The target was a DUF3006 domain-containing protein from Bacillota, and the sequence used may represent a single domain of it. The site lay mainly on its strands, where acidic side chains sit alongside a nonpolar patch.

Target sequence: MKDKAVVDRIVDGLHAVLLVGESEEERIVPLARLPEGVREGMWLEVRFDGETLVEAEIDHEETERVKKRIAAKLEALRRRGLKGM

The binder was a nanobody (VHH) of 120 residues, with this starting sequence: QVQLVESGGGLVQAGGSLRLSCAASGSIGRIYYMGWYRQAPGKQREVVATSAIDGDTVYADSVKGRFTISRDNDKNTVDLQMNNLKPEDTADYYCRAYVRYDGGRLGEYWGQGTQVTVSS

Predicted complex (target, then binder):
């Protein structure tokens, strides 16, 4: 069964502390086990086997919010003639 | 609440060996990581070696091949065997643990440190 989680913080560049489920249970996982591009504040769907993270993927609702914000930023950059920001 | 107590530090000549030990006591819960960190004068604290509950270990490049971390879950200890010591290894060495409790809280704990001095 998958739970929703948010990345609370990244520690030593090696581990991420997640707040998992409605209880916001704190768990620490290796950053290497998360999808590339995961940052603090991102939402994930996760599954644990005991203490081990066995599945993680980016939450699509949060992905859509980020896409919307990026699109607005890109539109602002296009109007100003700025690139790559 | 967890207390971490380091032991085994001291003065050793270059090329020598020391074994550091860290024992956890108190309201231990499930210890997720235990590890060793060090801080030399004028430098930032750095990770030396960590041992995770799933058996994964990480070593700093500067100590790989010379240091070995080992964990005893029955005693709630983590040891650092330090061989072929160099003056560059001189630092305060700190034990760190991440502990997960029932109810989903994560605790972070540090020991008081033990000094290692390697003379040339």
């Amino acid at each position: 069964m998958k739970d929703k989680a948010v990345v609370d913080r990244i520690v030593d560049g090696l581990h991420a502390v997640l707040l998992v489920g409605e209880s916001e249970e704190e768990r620490i996982v290796p950053l290497a086990r998360l999808p590339e591009g995961v940052r603090e504040g991102m939402w994930l769907e996760v599954r644990f086997d005991g203490e081990t993270l066995v599945e993680a993927e980016i939450d699509h609702e949060e992905t859509e919010r980020v896409k919307k914000r990026i699109a607005a930023k890109l539109e602002a950059l296009r109007r100003r003639g700025l690139k790559g920001m | 609440q967890v207390q971490l107590v380091e032991s085994g530090g001291g003065l050793v000549q270059a090329g020598g060996s020391l074994r550091l030990s860290c024992a956890a006591s108190g309201s231990i819960g499930r210890i997720y990581y235990m590890g060793w960190y060090r801080q030399a004068p004028g430098k930032q604290r750095e990770v030396v070696a960590t041992s995770a509950i799933d058996g994964d270990t990480v070593y700093a490049d500067s100590v790989k091949g010379r240091f070995t971390i080992s964990r005893d879950n029955d005693k709630n200890t983590v040891d650092l065997q330090m061989n072929n010591l160099k003056p560059e290894d001189t630092a305060d060495y700190y034990c760190r643990a991440y502990v997960r409790y029932d109810g989903g809280r994560l605790g972070e704990y540090w020991g008081q440190g033990t000094q290692v001095t390697v003379s040339s």

All structures and outcomes were computed predictions, and none was confirmed by experiment. Residues are numbered sequentially along each chain, not by an antibody scheme.

In the starting model, CDR1 met target H15, I28 and E51, while CDR2 reached target R33 and E51. CDR3 ran along target E25 to I28 and, together with framework Y37, also engaged target D12. Each mutant was made from and compared with the current lead, initially the starting design.

Mutant 1 combined Y to G at position 33, I to Y at position 53 and L to F at position 106, one in each CDR. Y33 had contacted target H15 and I28, I53 target E51, and L106 target V17, E26 and I28. The set was predicted to be harmful. No reliable binding pose emerged, although removing one ring while adding two elsewhere plausibly upset the fit.

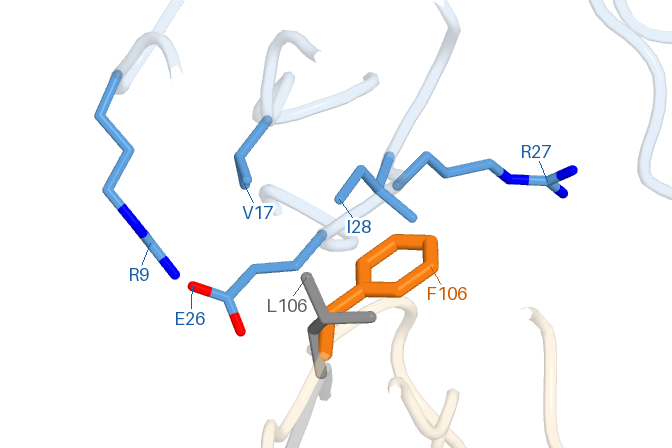
L to F at position 106, overlaid on the earlier pose, with the old side chain gray, the new one orange and target residues including V17, E26 and I28 blue. Throughout, dashed lines are the polar contacts of just the one model drawn; some don't hold up in repeat predictions, and the text doesn't count them.

Mutant 2 carried R to Q at position 30 in CDR1, with G to R at position 104 and L to W at position 106 in CDR3. R30 had formed a salt bridge with target E51, while G104 and L106 had hydrogen-bonded to target E26 through their backbones. It came out behind in the prediction and could not be placed with confidence. The lost charge pair or added CDR3 bulk could have been responsible.

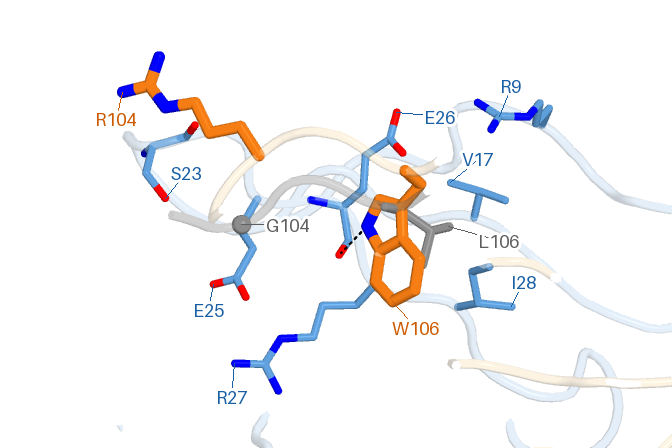
G to R at position 104 and L to W at position 106, near target V17, E25, E26 and I28.

Mutant 3 altered CDR1 through R to K at position 30, Y to F at position 32 and Y to E at position 33. R30 had paired with target E51, Y32 had hydrogen-bonded to the target backbone at I28 and E51, and Y33 to target H15. Together these were predicted to be harmful. The pose was uncertain, but a carboxylate near nonpolar target I28 was a possible liability.

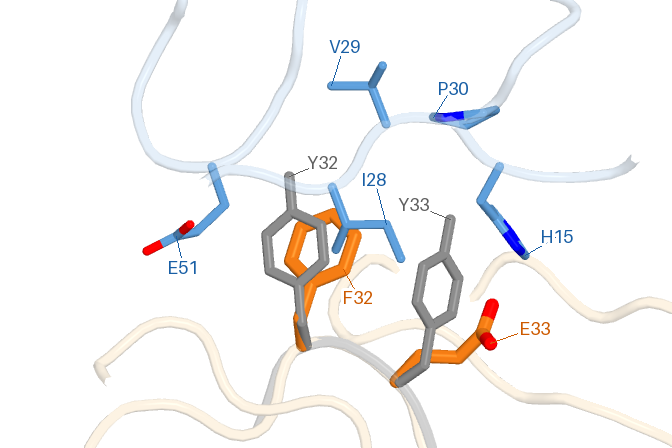
Y to F at position 32 and Y to E at position 33, overlaid on the earlier pose near target H15, I28 and E51.

Mutant 4 introduced D to P at position 54 in CDR2, with Y to R at position 98 and R to E at position 105 in CDR3. D54 had paired with target R33, Y98 had rested against target I28, and R105 had grazed target E26. The prediction put it behind, without a dependable pose. Proline may have distorted CDR2, or arginine may have suited the nonpolar patch poorly.

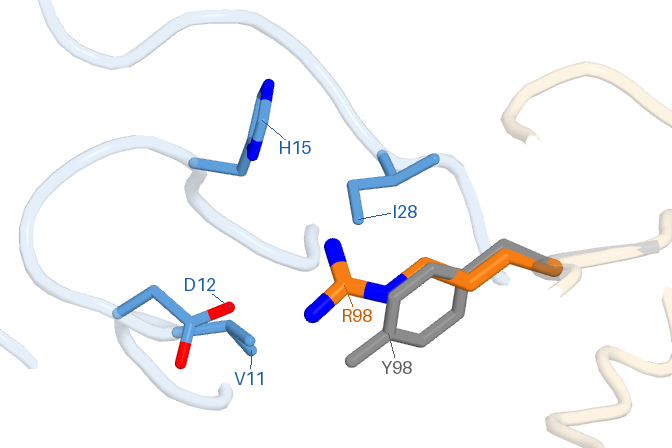
Y to R at position 98, overlaid on the earlier pose near target D12, H15 and I28.

Mutant 5 combined Y to L at position 32, D to W at position 54 and R to I at position 96 in CDR3. Y32 had contacted target I28 and E51, while D54 and R96 had formed salt bridges with target R33 and D12, respectively. The combination was predicted to be harmful. No convincing complex was modelled, perhaps because both charge pairs were removed together.

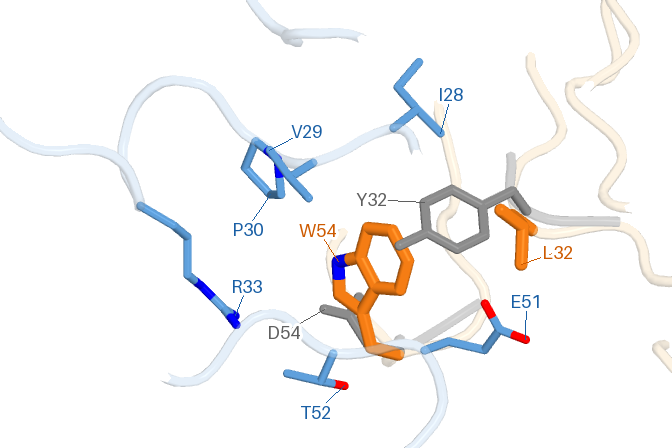
D to W at position 54 and Y to L at position 32, overlaid on the earlier pose near target I28, R33 and E51.

Mutant 6 carried Y to A at position 32, Y to I at position 98 and R to Q at position 100. Both tyrosines had lain against target I28, and R100 in CDR3 had paired with target E25 and E51. It came out behind in the prediction, its placement unresolved. Reduced coverage of target I28 may have contributed, although no replacement was isolated.

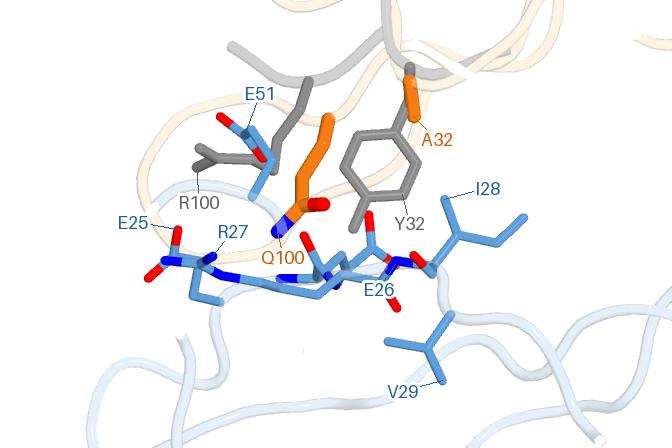
R to Q at position 100 and Y to A at position 32, overlaid on the earlier pose near target E25, I28 and E51.

Mutant 7 paired Y to V at position 98 with L to V at position 106, both residues having touched target I28. These replacements were predicted to be harmless but offered no advantage and were not kept. Both valines still reached target I28, and V106 retained target V17 and E26 while adding a backbone hydrogen bond to target R9. Smaller nonpolar side chains apparently sufficed.

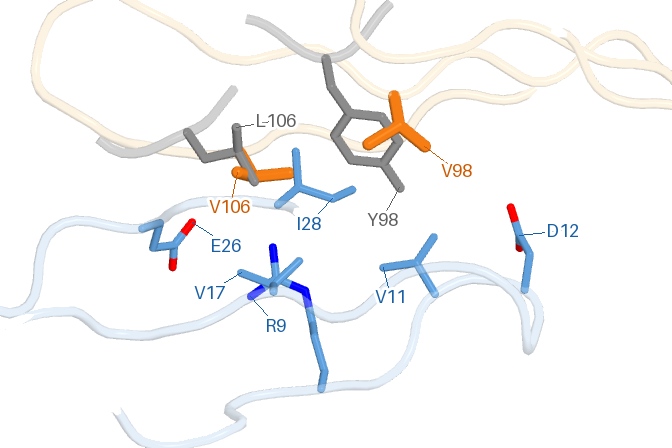
Y to V at position 98 and L to V at position 106, with target R9, V17, E26 and I28.

Mutant 8 changed only L to N at position 106, where leucine had nestled against target V17, E26 and I28. This was predicted to be harmful, and no trustworthy pose remained. Asparagine is close to leucine in size but polar, so the contrast with valine suggested that nonpolar character mattered here.

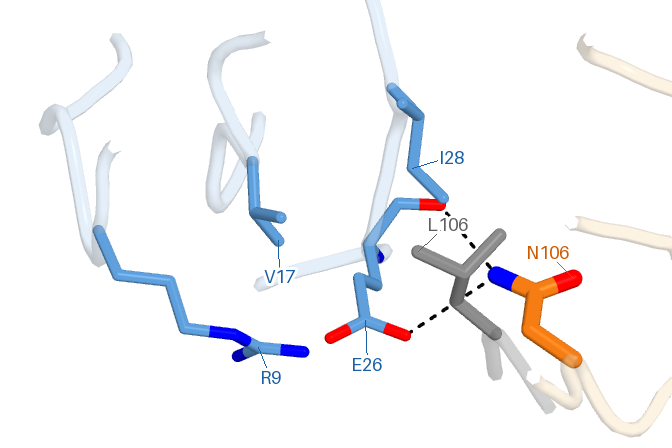
L to N at position 106, with target V17, E26 and I28.

Mutant 9 introduced G to N at position 104, where glycine had made a backbone-to-backbone hydrogen bond with target E26. It came out ahead in the prediction and became the current lead. N104 preserved that bond, added another to the backbone of target S23 and leaned on target E25. These gains may have outweighed losses elsewhere, including the salt bridge from R100 to target E51.

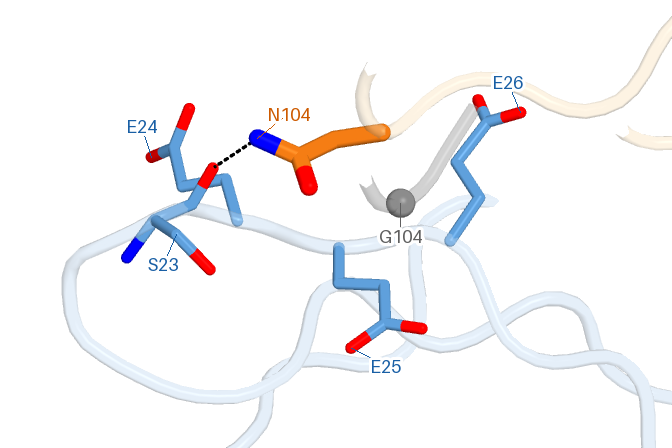
G to N at position 104, with target S23, E25 and E26.

Mutant 10 combined D to S at position 56 in CDR2, R to F at position 100 and R to Y at position 105. D56 had paired with target R33, R100 had engaged target E25 and the E26 backbone, and R105 had touched target E26. It fell far behind in the prediction and gave no reliable pose. Removing several charges that complemented the target was a plausible cause.

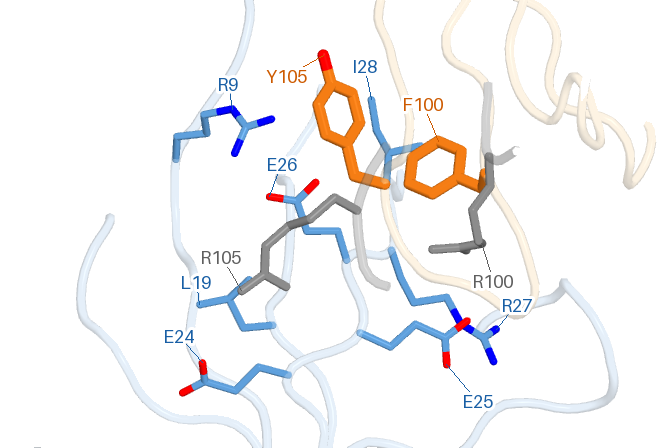
R to F at position 100 and R to Y at position 105, overlaid on the earlier pose near target E25, E26 and R27.

Mutant 11 carried R to K at position 30 and R to K at position 96, where the arginines had formed salt bridges with target E51 and D12, respectively. The pair was predicted to be helpful and was carried forward. Both lysines kept the same acidic partners, so the contacts did not explain the gain.

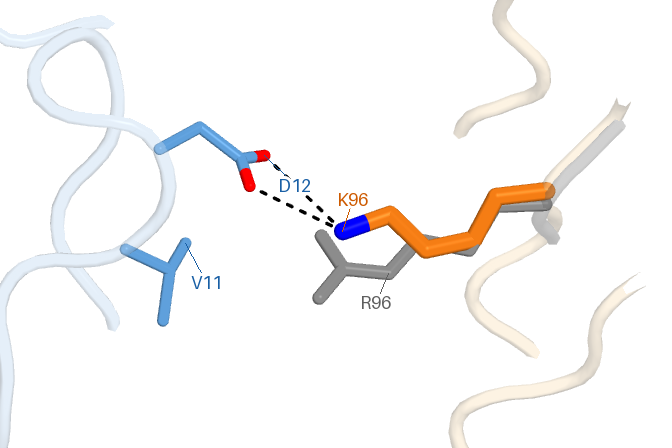
R to K at position 96, with target V11 and D12.

Mutant 12 paired V to K at position 58 in CDR2 with L to K at position 106. V58 had sat against target L14 and P30, and L106 against target E26 and I28. The replacements were predicted to be very harmful. Although the pose was unresolved, charged side chains probably suited these largely nonpolar contacts poorly.

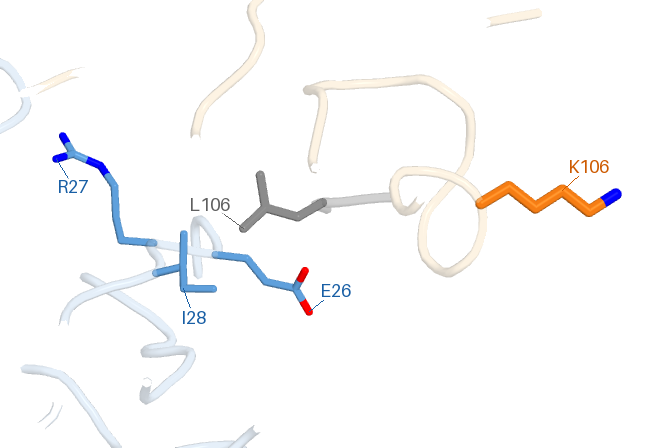
L to K at position 106, overlaid on the earlier pose near target E26, R27 and I28.

Mutant 13 changed only V to S at position 58, at the same contact with target L14 and P30. It came out about level in the prediction and was not kept. Serine merely brushed target L14, while binder D54 gained a salt bridge with target R33. Either the valine packing contributed little or the new charge pair compensated.

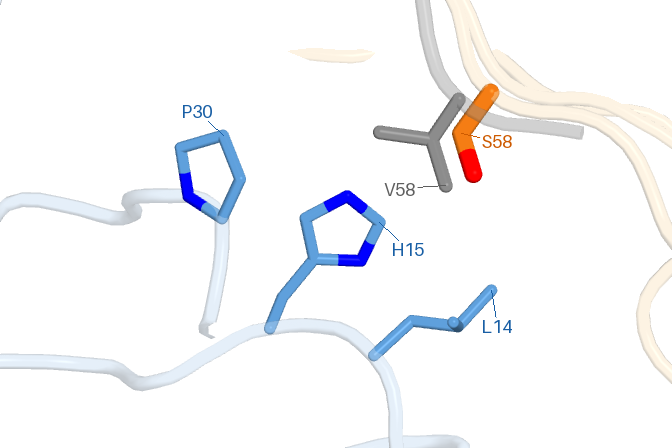
V to S at position 58, with target L14, H15 and P30.

Mutant 14 combined D to S at position 54, V to L at position 58 and Y to K at position 98. D54 had hydrogen-bonded to target T52, V58 had touched target L14 and P30, and Y98 target I28. The prediction placed it far behind, with no dependable complex. As in mutant 4, a charge beside target I28 was a possible cause, but both mutants also altered position 54.

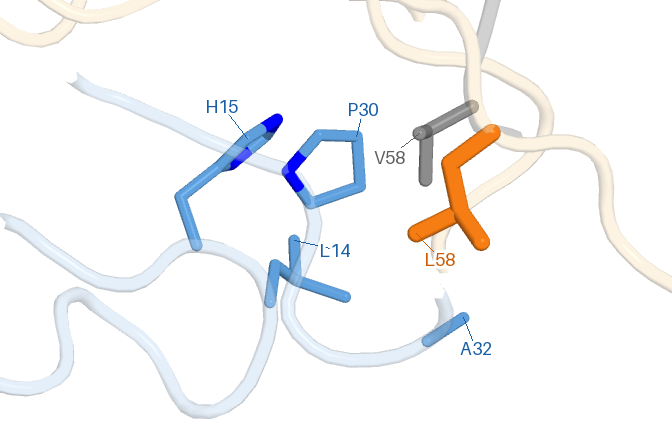
V to L at position 58, with target L14, H15 and P30.

Mutant 15 altered CDR3 through K to Y at position 96, R to N at position 100 and N to Y at position 104. K96 and R100 had paired with target D12 and E25, respectively, and N104 had contacted target S23, E25 and E26. This set was predicted to be strongly harmful. The binder could not be placed reliably, possibly because it had lost positive charges facing acidic target residues.

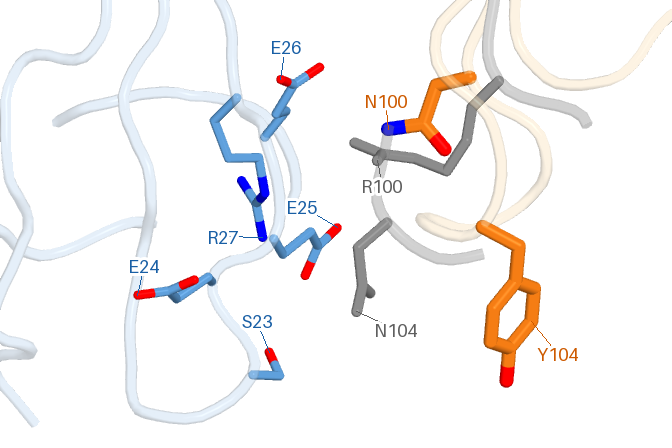
N to Y at position 104 and R to N at position 100, overlaid on the earlier pose near target S23, E25 and E26.

Mutant 16 carried Y to P at position 32, Y to L at position 33 and N to G at position 104. Y32 had by then only grazed target I28 and E51, Y33 had rested on target H15 and I28, and N104 had contacted target S23, E25 and E26. It came out ahead in the prediction and became the current lead. P32 met target I28, L33 preserved the tyrosine's packing, and G104 kept the backbone bond. Binder R100 regained target E51, and L106 regained target V17. Compact nonpolar residues may have suited CDR1, but their effect could not be separated from the return to glycine.

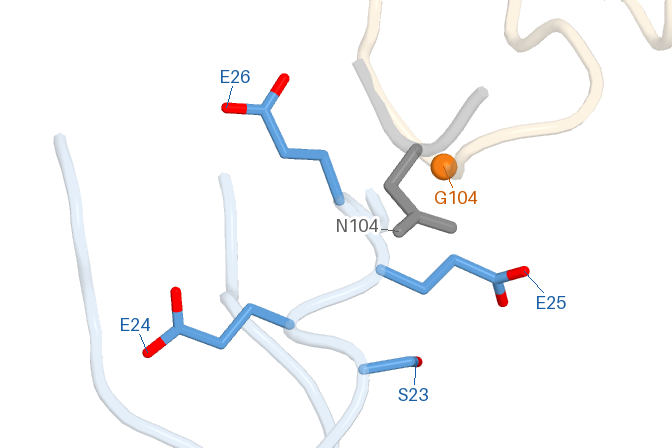
N to G at position 104, with target S23, E25 and E26.

Mutant 17 combined A to L at position 52 in CDR2, D to N at position 54 and R to Q at position 100. A52 had lacked a steady contact, D54 had engaged target R33 and T52, and R100 had paired with target E25 and E51 while lying near target R27. The set was predicted to be helpful and was carried forward. L52 covered target I28, V29 and P30, N54 touched target E51 and kept the hydrogen bond to target T52, and Q100 bonded to the backbone of target E26. New nonpolar packing and less repulsion from target R27 may have outweighed the lost salt bridges.

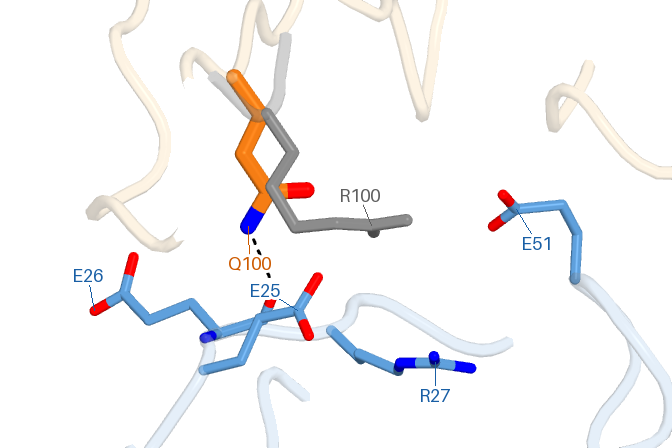
R to Q at position 100, with target E25, E26, R27 and E51.

Mutant 18 changed only N to R at position 54, where asparagine had touched target E51 and hydrogen-bonded to target T52. It came out far behind in the prediction. Arginine still touched target E51 but lost the hydrogen bond, and binder V58 lost contact with target P30. The long, positive side chain probably fitted poorly near target T52 and R33.

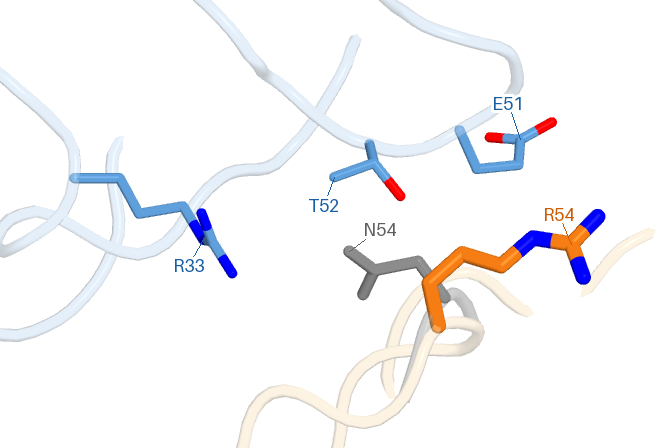
N to R at position 54, with target R33, E51 and T52.

Mutant 19 carried T to Y at position 50 in CDR2, N to Q at position 54 and L to A at position 106. T50 had hydrogen-bonded to target H15 and N54 to target T52, while L106 had covered target V17, E26 and I28. Together they were predicted to be very harmful. Y50 engaged target L14 and H15, but Q54 lost the bond to target T52 and A106 only skimmed target E26. Those losses probably outweighed any benefit from tyrosine.

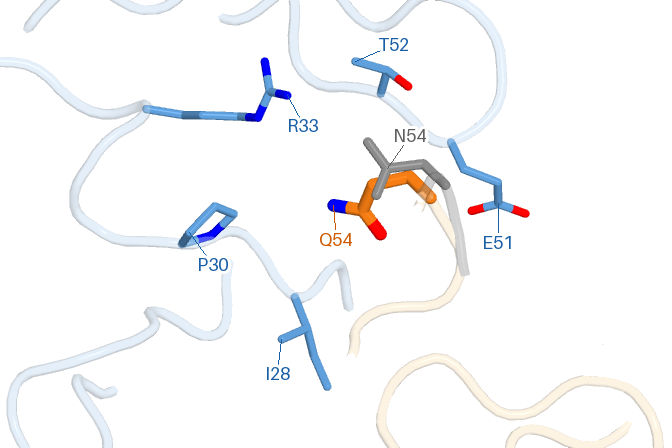
N to Q at position 54, with target R33, E51 and T52.

The best design overall was mutant 17, which came out far ahead of the start in the prediction and had a confidently modelled interface. It differed from the start at K30, P32, L33, L52, N54, K96 and Q100.

Final sequence: QVQLVESGGGLVQAGGSLRLSCAASGSIGKIPLMGWYRQAPGKQREVVATSLINGDTVYADSVKGRFTISRDNDKNTVDLQMNNLKPEDTADYYCKAYVQYDGGRLGEYWGQGTQVTVSS

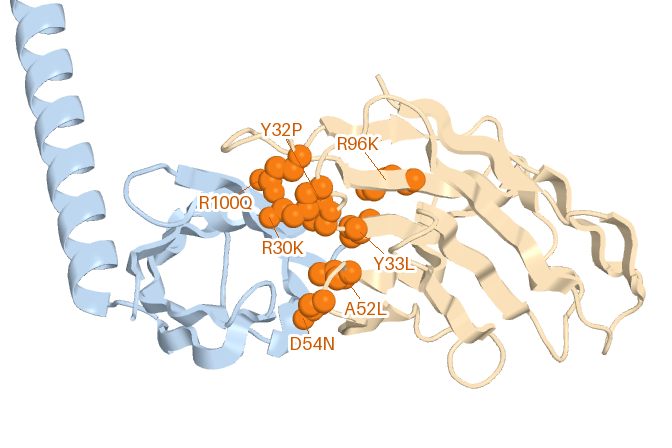
The whole final complex, with the target pale blue, the binder pale orange and side chains that differ from the start as orange spheres.

Overall, the predictions favored nonpolar coverage of target I28 and its neighbors, supplied by binder L33, L52, Y98 and L106, with valine tolerated at positions 98 and 106. Around this patch they favored complementary charges, with K30 facing target E25 and E51, D56 facing target R33 and R105 facing target E26. Every lead also kept a positive residue at position 96, although its salt bridge with target D12 was not among the final contacts. Hydrogen bonds completed the interface, linking Y37 to target D12, T50 to target H15, Q100 and the L106 backbone to target E26, and a short polar side chain at position 54 to target T52.

The clearest choices to avoid, each tested alone, were asparagine at position 106 and arginine at position 54. Less certainly, because they appeared only in combinations, the predictions disfavored positive charge at position 98, glycine or glutamate at position 33, uncharged residues at position 96, and aromatic, charged or very small side chains at position 106.